# Side-chain changes in a minibinder against a Bacillales FeS cluster biogenesis protein

This site asks a binder to satisfy the backbone hydrogen bonds of an exposed β-strand while accommodating the aromatic and charged side chains around it. The target is a FeS cluster biogenesis domain-containing protein from Bacillales, and the binder is an 82-residue miniprotein. All structures and binding outcomes described here come from computation, and none has been measured.

Target sequence: MSITLAIEPAFSIAYQRYAGFVPGDTLRLYVRTSGPGTGGMFYAIEKDEALTDDAVFEVEGLRFVIRPTDFWYFDGGQLSYNPLYGEYGFHFTNPRLDGN

Starting binder: MSAREEVIEMLRRMAKANPALKGAADEFIAEAKGRTDLSKSFSVYRTVRDDENGLPFHIEVEYRADANGKGRWRLINLHPPQ

Co-folded model of the target and the binder:
Amino acid sequence: MSITLAIEPAFSIAYQRYAGFVPGDTLRLYVRTSGPGTGGMFYAIEKDEALTDDAVFEVEGLRFVIRPTDFWYFDGGQLSYNPLYGEYGFHFTNPRLDGN
Amino acid sequence: MSAREEVIEMLRRMAKANPALKGAADEFIAEAKGRTDLSKSFSVYRTVRDDENGLPFHIEVEYRADANGKGRWRLINLHPPQ
Repeated sequence: MSITLAIEPAFSIAYQRYAGFVPGDTLRLYVRTSGPGTGGMFYAIEKDEALTDDAVFEVEGLRFVIRPTDFWYFDGGQLSYNPLYGEYGFHFTNPRLDGN
Repeated sequence: MSAREEVIEMLRRMAKANPALKGAADEFIAEAKGRTDLSKSFSVYRTVRDDENGLPFHIEVEYRADANGKGRWRLINLHPPQ
């Protein structure tokens, strides 16, 4: 593991509950510079395979992988889940990216 | 299993797991099954919003063509706000 990233157990469990991922799945986390109709940076997640140089996090049966080209976004961050919002409760914060 | 069939399976899992996403997932399945021209890349987006708070859940199905006819199909979950 080559970066510091906190992935809450509840984050993984909620993806299994709401997005249909199951134990044993490998999920790639990466950054997108745009989503539907907006600018800015989003994290994206999709089923993919682990590659040799990936950072790997195994949390509650899911394997999260991040390619080295995306380390800058995730290093120092936290992936969390707020149960108040159901399937909309996924959240990412990174104090290192807030700027000055 | 082909990359297309993998995306369809993931969409079926999503629809089963989450009734709020079922309509979007079924539409994406129909689009993936009905697409016959694989020489060009495409993306299809759908946003499902929480009625109480307006928070979005974005889903994208992407196909990226390559020169060898072995294009890649992807199901992407996008999660704003960040």

In the starting model, the binder's third strand pairs with the target backbone at Tyr43 and Ile45. Each round alters the parent sequence, meaning the best binder so far, and is judged against it.

Round 1. The change p.Leu75Pro replaces a third-strand leucine that only grazes target Ile45 and Glu46. The modelled interface deteriorates sharply, and no reliable binding pose emerges. Proline lacks an amide hydrogen and restricts the backbone, so it probably distorts the strand that pairs with the target.

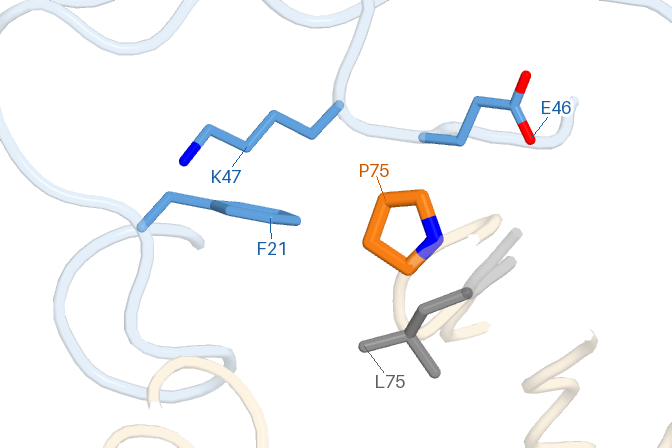
The change p.Leu75Pro near target Phe21, Glu46 and Lys47, with the old side chain in gray, the new one in orange and target residues in blue. These views use one predicted model apiece and draw its polar contacts as dashes; the description keeps to bonds found in a majority of the models.

Round 2. In p.Leu75Ile/p.Leu78Val, the same leucine changes along with binder Leu78, which rests against target Arg32 and Ala44. The predicted effect is strongly negative. The binder again cannot be placed with confidence, so contacts offer no explanation, and neither change can be blamed alone.

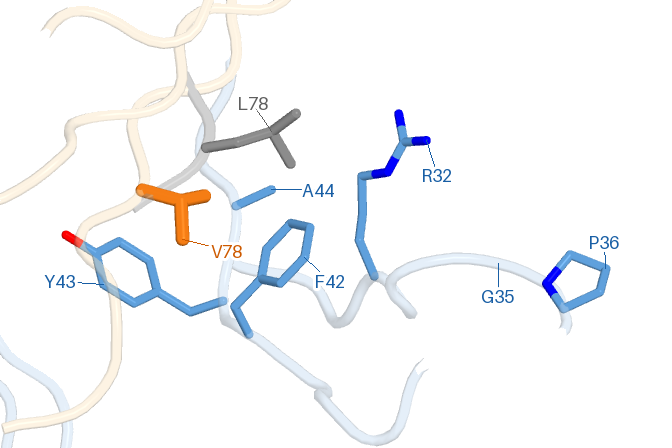
The p.Leu78Val change among target Arg32, Pro36, Phe42 and Ala44.

Round 3. The change p.Asn77Phe replaces a third-strand asparagine that touches target Ile45 and shares a backbone hydrogen bond with it. This is predicted to stabilize the complex greatly. Phe77 keeps the backbone bond and sets its ring against target Tyr15, Ala19 and Phe21. Burial of this nonpolar patch likely outweighs losses elsewhere, including the salt bridge from binder Arg72 to target Glu46. Phe77 enters the parent sequence.

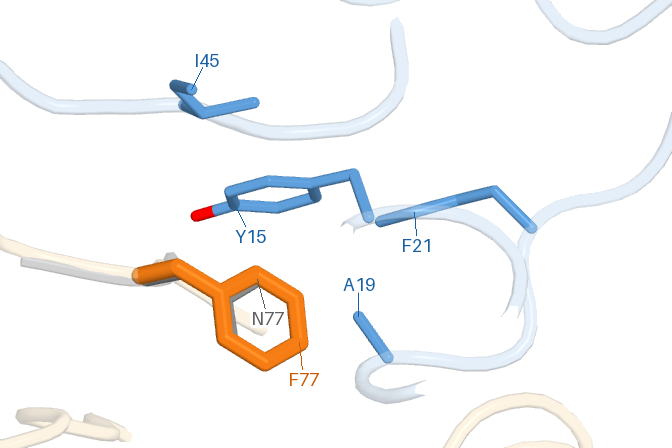
The change p.Asn77Phe with target Tyr15, Ala19, Phe21 and Ile45.

Round 4. The pair p.Phe77Val/p.Leu78Val alters that ring and the adjacent leucine, which now contacts target Arg32, Phe42 and Ala44. The modelled interface deteriorates. Val77 retains the backbone bond but reaches only Tyr15 of the target patch, while Val78 touches only target Phe42. Reduced nonpolar contact is a plausible cause, although the two contributions are not separated.

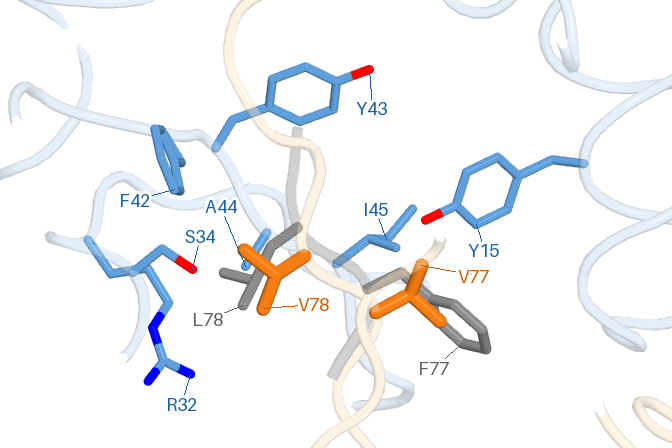
The pair p.Phe77Val/p.Leu78Val with target Tyr15, Arg32, Phe42 and Ile45.

Round 5. The change p.Asn53Phe falls on a loop residue with no persistent target contact in the parent sequence. The predicted effect is neutral, and asparagine stays. The new ring meets target Tyr18, but this contact may be too exposed to add much.

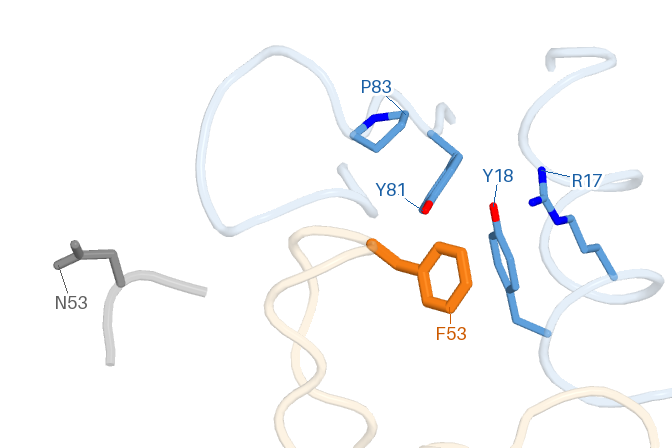
The change p.Asn53Phe near target Tyr18 and Tyr81, with the old binder superimposed on the new pose.

Round 6. On the second strand, p.His58Val replaces a histidine lying against target Pro36. The modelled interface is essentially unchanged, so the parent sequence stands. Valine touches the same proline, suggesting that this contact does not require histidine. A new hydrogen bond from binder Gln82 to the backbone of target Phe90 brings no evident benefit.

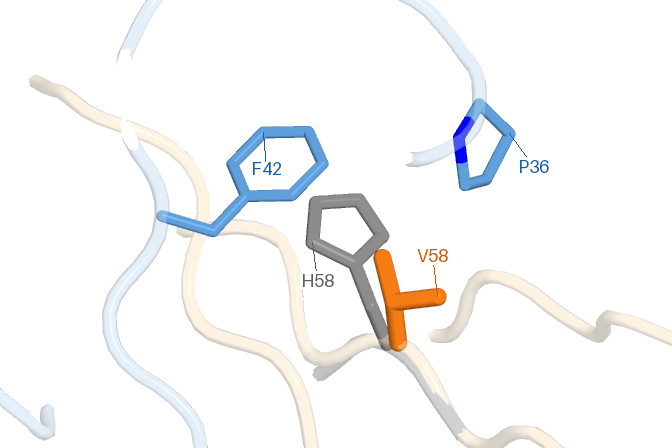
The change p.His58Val beside target Pro36 and Phe42.

Round 7. The change p.Val48Ile lengthens a first-strand side chain that contacts target Tyr88. It is predicted neither to stabilize nor to destabilize the complex and is not retained. Isoleucine meets the same tyrosine, and its extra carbon finds no new partner.

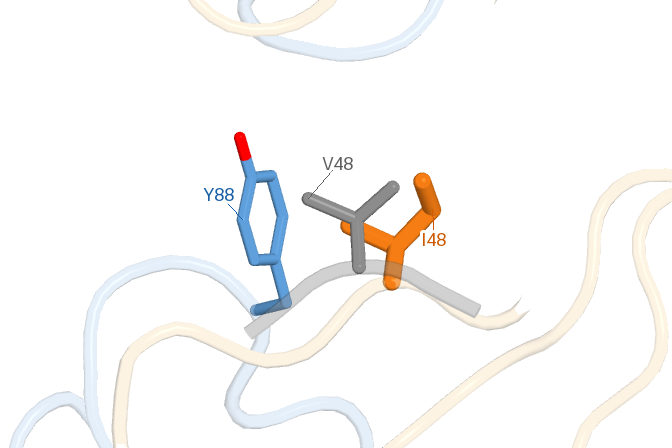
The change p.Val48Ile beside target Tyr88.

Round 8. Just beyond the third strand, p.Pro80Val replaces a loop proline that leans on target Phe42. The predicted effect is negligible, and proline remains. Valine preserves the contact, so either small nonpolar residue appears adequate.

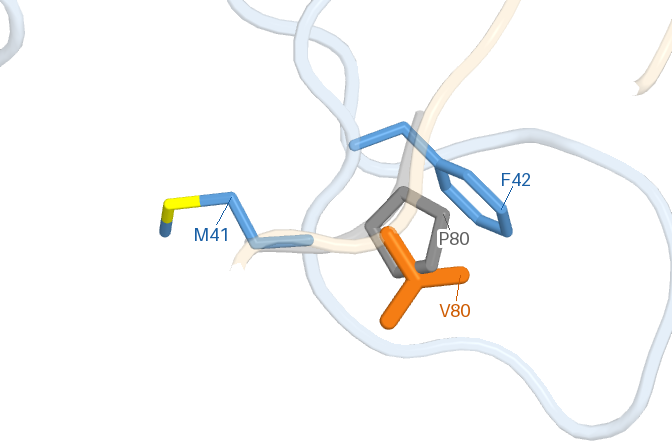
The change p.Pro80Val near target Met41 and Phe42.

Round 9. The change p.Ile76Leu moves the branch point of a third-strand side chain touching target Glu46. The modelled interface holds level, and the change is not kept. Leucine reaches target Tyr30 as well as Glu46, but the two isomers may bury a similar amount of surface.

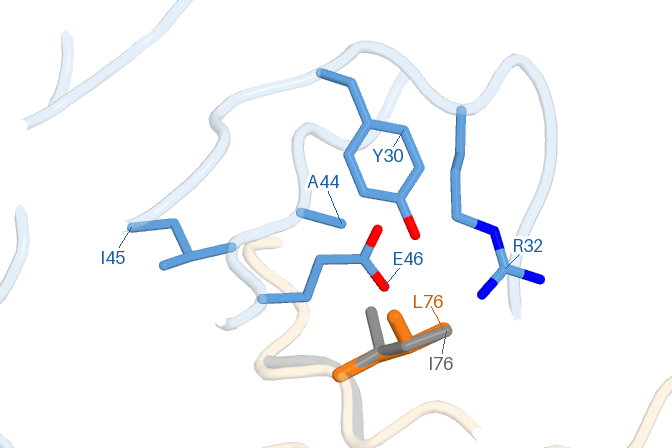
The change p.Ile76Leu with target Tyr30, Arg32 and Glu46.

Round 10. With p.Phe77Ala, a methyl group takes the place of the side chain contacting target Tyr15, Ala19 and Phe21. This is predicted to destabilize the complex severely. The backbone bond to target Ile45 survives, but all three ring contacts vanish, as does the hydrogen bond from binder His79 to target Tyr15. This single change suggests that strand pairing cannot make up for leaving the patch uncovered.

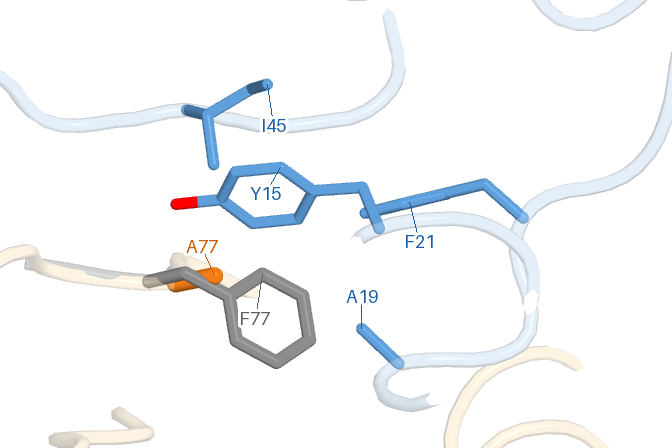
The change p.Phe77Ala facing target Tyr15, Ala19, Phe21 and Ile45.

Round 11. The change p.Leu78Ala shortens the leucine that lies against target Arg32, Phe42 and Ala44. The predicted effect is neutral, and the parent sequence keeps leucine. Alanine still touches target Phe42 and Ala44, so the longer reach to Arg32 seems dispensable. Neighboring strand residues point in opposite directions, which helps explain why binder positions 77 and 78 can have such different size requirements.

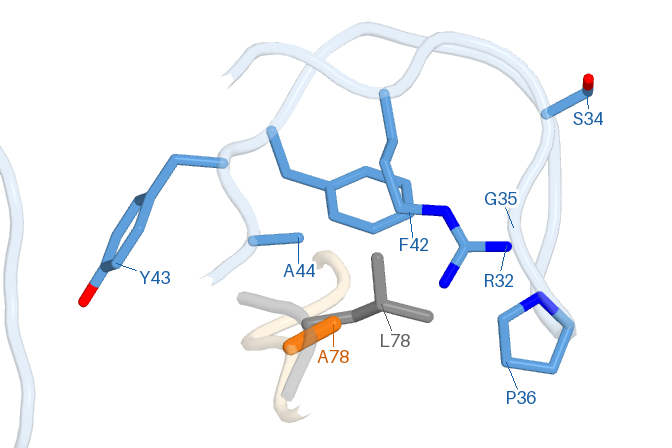
The change p.Leu78Ala among target Arg32, Phe42 and Ala44.

Round 12. The change p.Leu78Thr places threonine at the same position, where leucine meets target Arg32, Phe42 and Ala44. The modelled interface deteriorates. Threonine hydrogen-bonds to target Arg32 and touches Phe42 but loses Ala44. Because alanine is tolerated, small size is an unlikely cause. The cost of stripping water from a hydroxyl, or a poor fit of the β-branched shape, is more plausible. The latter would also agree with both rounds containing Val78.

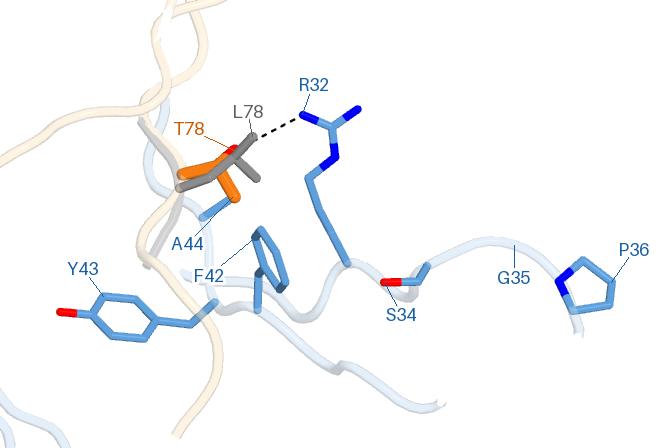
The change p.Leu78Thr among target Arg32, Phe42 and Ala44.

Round 13. In p.Phe77Lys, a long, flexible side chain replaces the ring set against target Tyr15, Ala19 and Phe21. The predicted effect is large and negative, with no dependable pose from which to read contacts. Lysine probably both forfeits the ring's broad surface and brings a charge to a nonpolar patch.

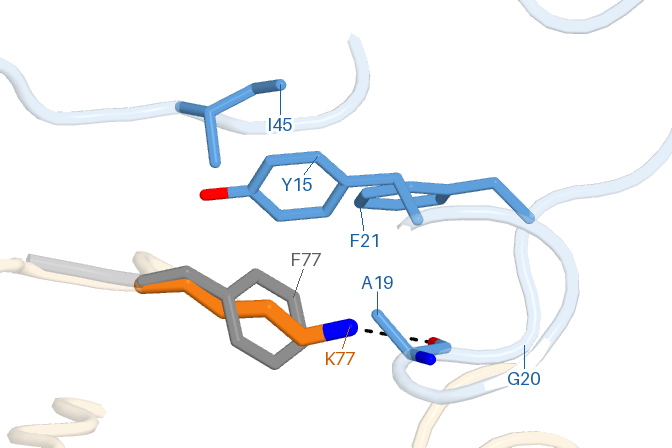
The change p.Phe77Lys near target Tyr15, Ala19 and Phe21.

Round 14. The pair p.Met14Arg/p.Arg74Tyr alters a helix methionine touching target Ala19 and a third-strand arginine. That arginine forms a salt bridge with target Glu46 and a hydrogen bond with Tyr30, while sitting near the like-charged Arg28. Together the changes are predicted to destabilize the complex greatly. Arg14 hydrogen-bonds to the backbone of target Ala19 and Gly20, but Tyr74 merely brushes target Glu46. Losing the polar contacts of Arg74 may be responsible, as may adding charge beside the nonpolar patch.

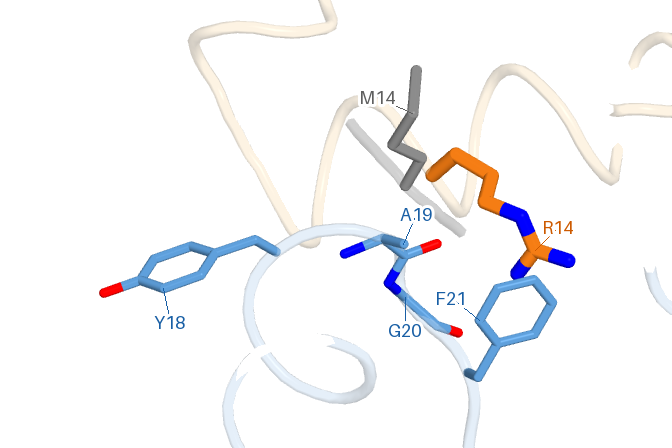
The p.Met14Arg change beside target Tyr18, Ala19, Gly20 and Phe21.

Round 15. The change p.Phe57Trp enlarges a second-strand ring that contacts target Tyr15, Tyr88 and Phe90. The modelled interface improves. Tryptophan keeps target Tyr15 and Phe90, gives up Tyr88, and gains Tyr18 and Ala19. Nearby, binder Leu55 now reaches target Phe90, and binder Pro56 reaches target Glu87. The broader indole likely fills this aromatic region more completely, adjoining the patch covered by binder Phe77. Trp57 joins the parent sequence.

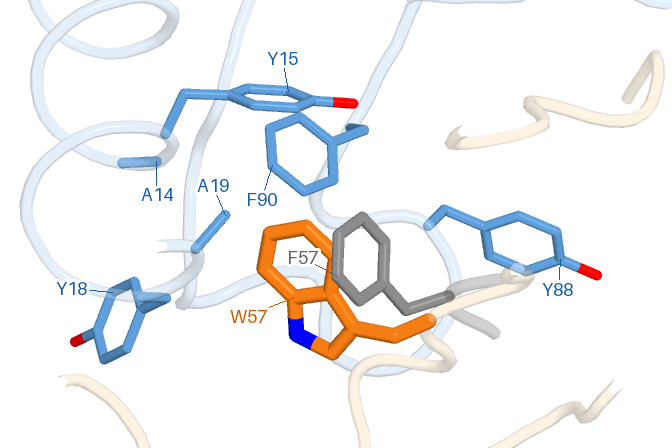
The change p.Phe57Trp among target Tyr15, Tyr18, Ala19, Tyr88 and Phe90.

Round 16. The pair p.Pro56Ile/p.His79Ile alters the second and third strands. Pro56 touches target Glu87. His79 contacts target Tyr15, Tyr43, Ile45 and Phe90, hydrogen-bonds to both tyrosines, and pairs with the Tyr43 backbone. The predicted effect is positive, and both changes are kept. Ile56 adds a backbone hydrogen bond with target Glu87, and binder Gly54 gains another with target Gly89. Ile79 retains its backbone pairing and lies along target Tyr43, Ala44 and Ile45, while binder Pro81 loses contact with target Gly40 and Phe42. Replacing proline supplies an amide hydrogen, which may permit pairing with the target loop, but neither change is tested alone.

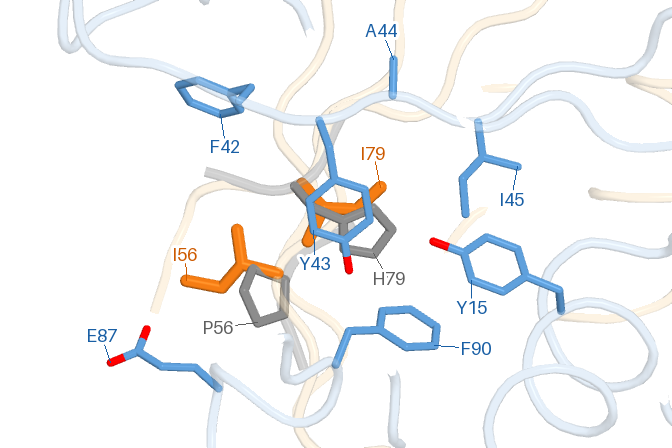
The pair p.Pro56Ile/p.His79Ile with target Tyr43, Ala44, Ile45, Glu87 and Phe90.

The best design overall carries p.Pro56Ile/p.Phe57Trp/p.Asn77Phe/p.His79Ile. Its modelled interface improves greatly on the starting one and is predicted with confidence.

Final binder: MSAREEVIEMLRRMAKANPALKGAADEFIAEAKGRTDLSKSFSVYRTVRDDENGLIWHIEVEYRADANGKGRWRLIFLIPPQ

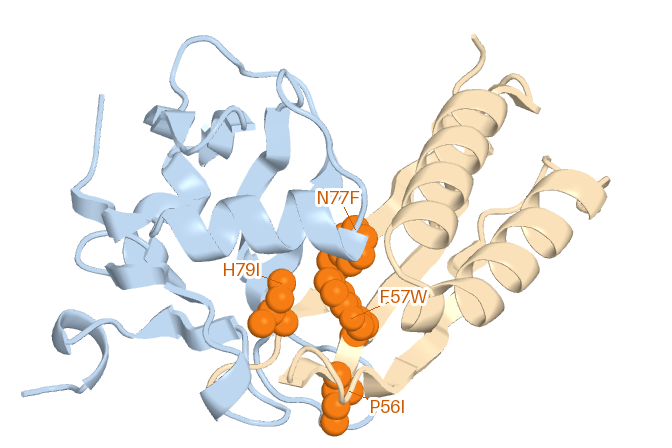
The whole final complex, with the target in pale blue, the binder in pale orange and side chains that differ from the start as orange spheres.

Against this target, the predictions favor backbone pairing reinforced by large aromatic side chains. Binder positions 77 and 79 pair with target Ile45 and Tyr43, while positions 54 and 56 pair with target Gly89 and Glu87. Phenylalanine at position 77, covering target Tyr15, Ala19 and Phe21, has the clearest support, followed by tryptophan at position 57. Isoleucines at positions 56 and 79 are favored as a pair, and Met14 and Arg74 are best retained, although that evidence is also joint. Position 78 accepts leucine or alanine, and the substitutions tried at 48, 53, 58, 76 and 80 make little difference.

The predictions disfavor small, polar or charged residues at position 77, threonine and possibly valine at 78, and proline at 75, even though the original leucine there makes almost no target contact.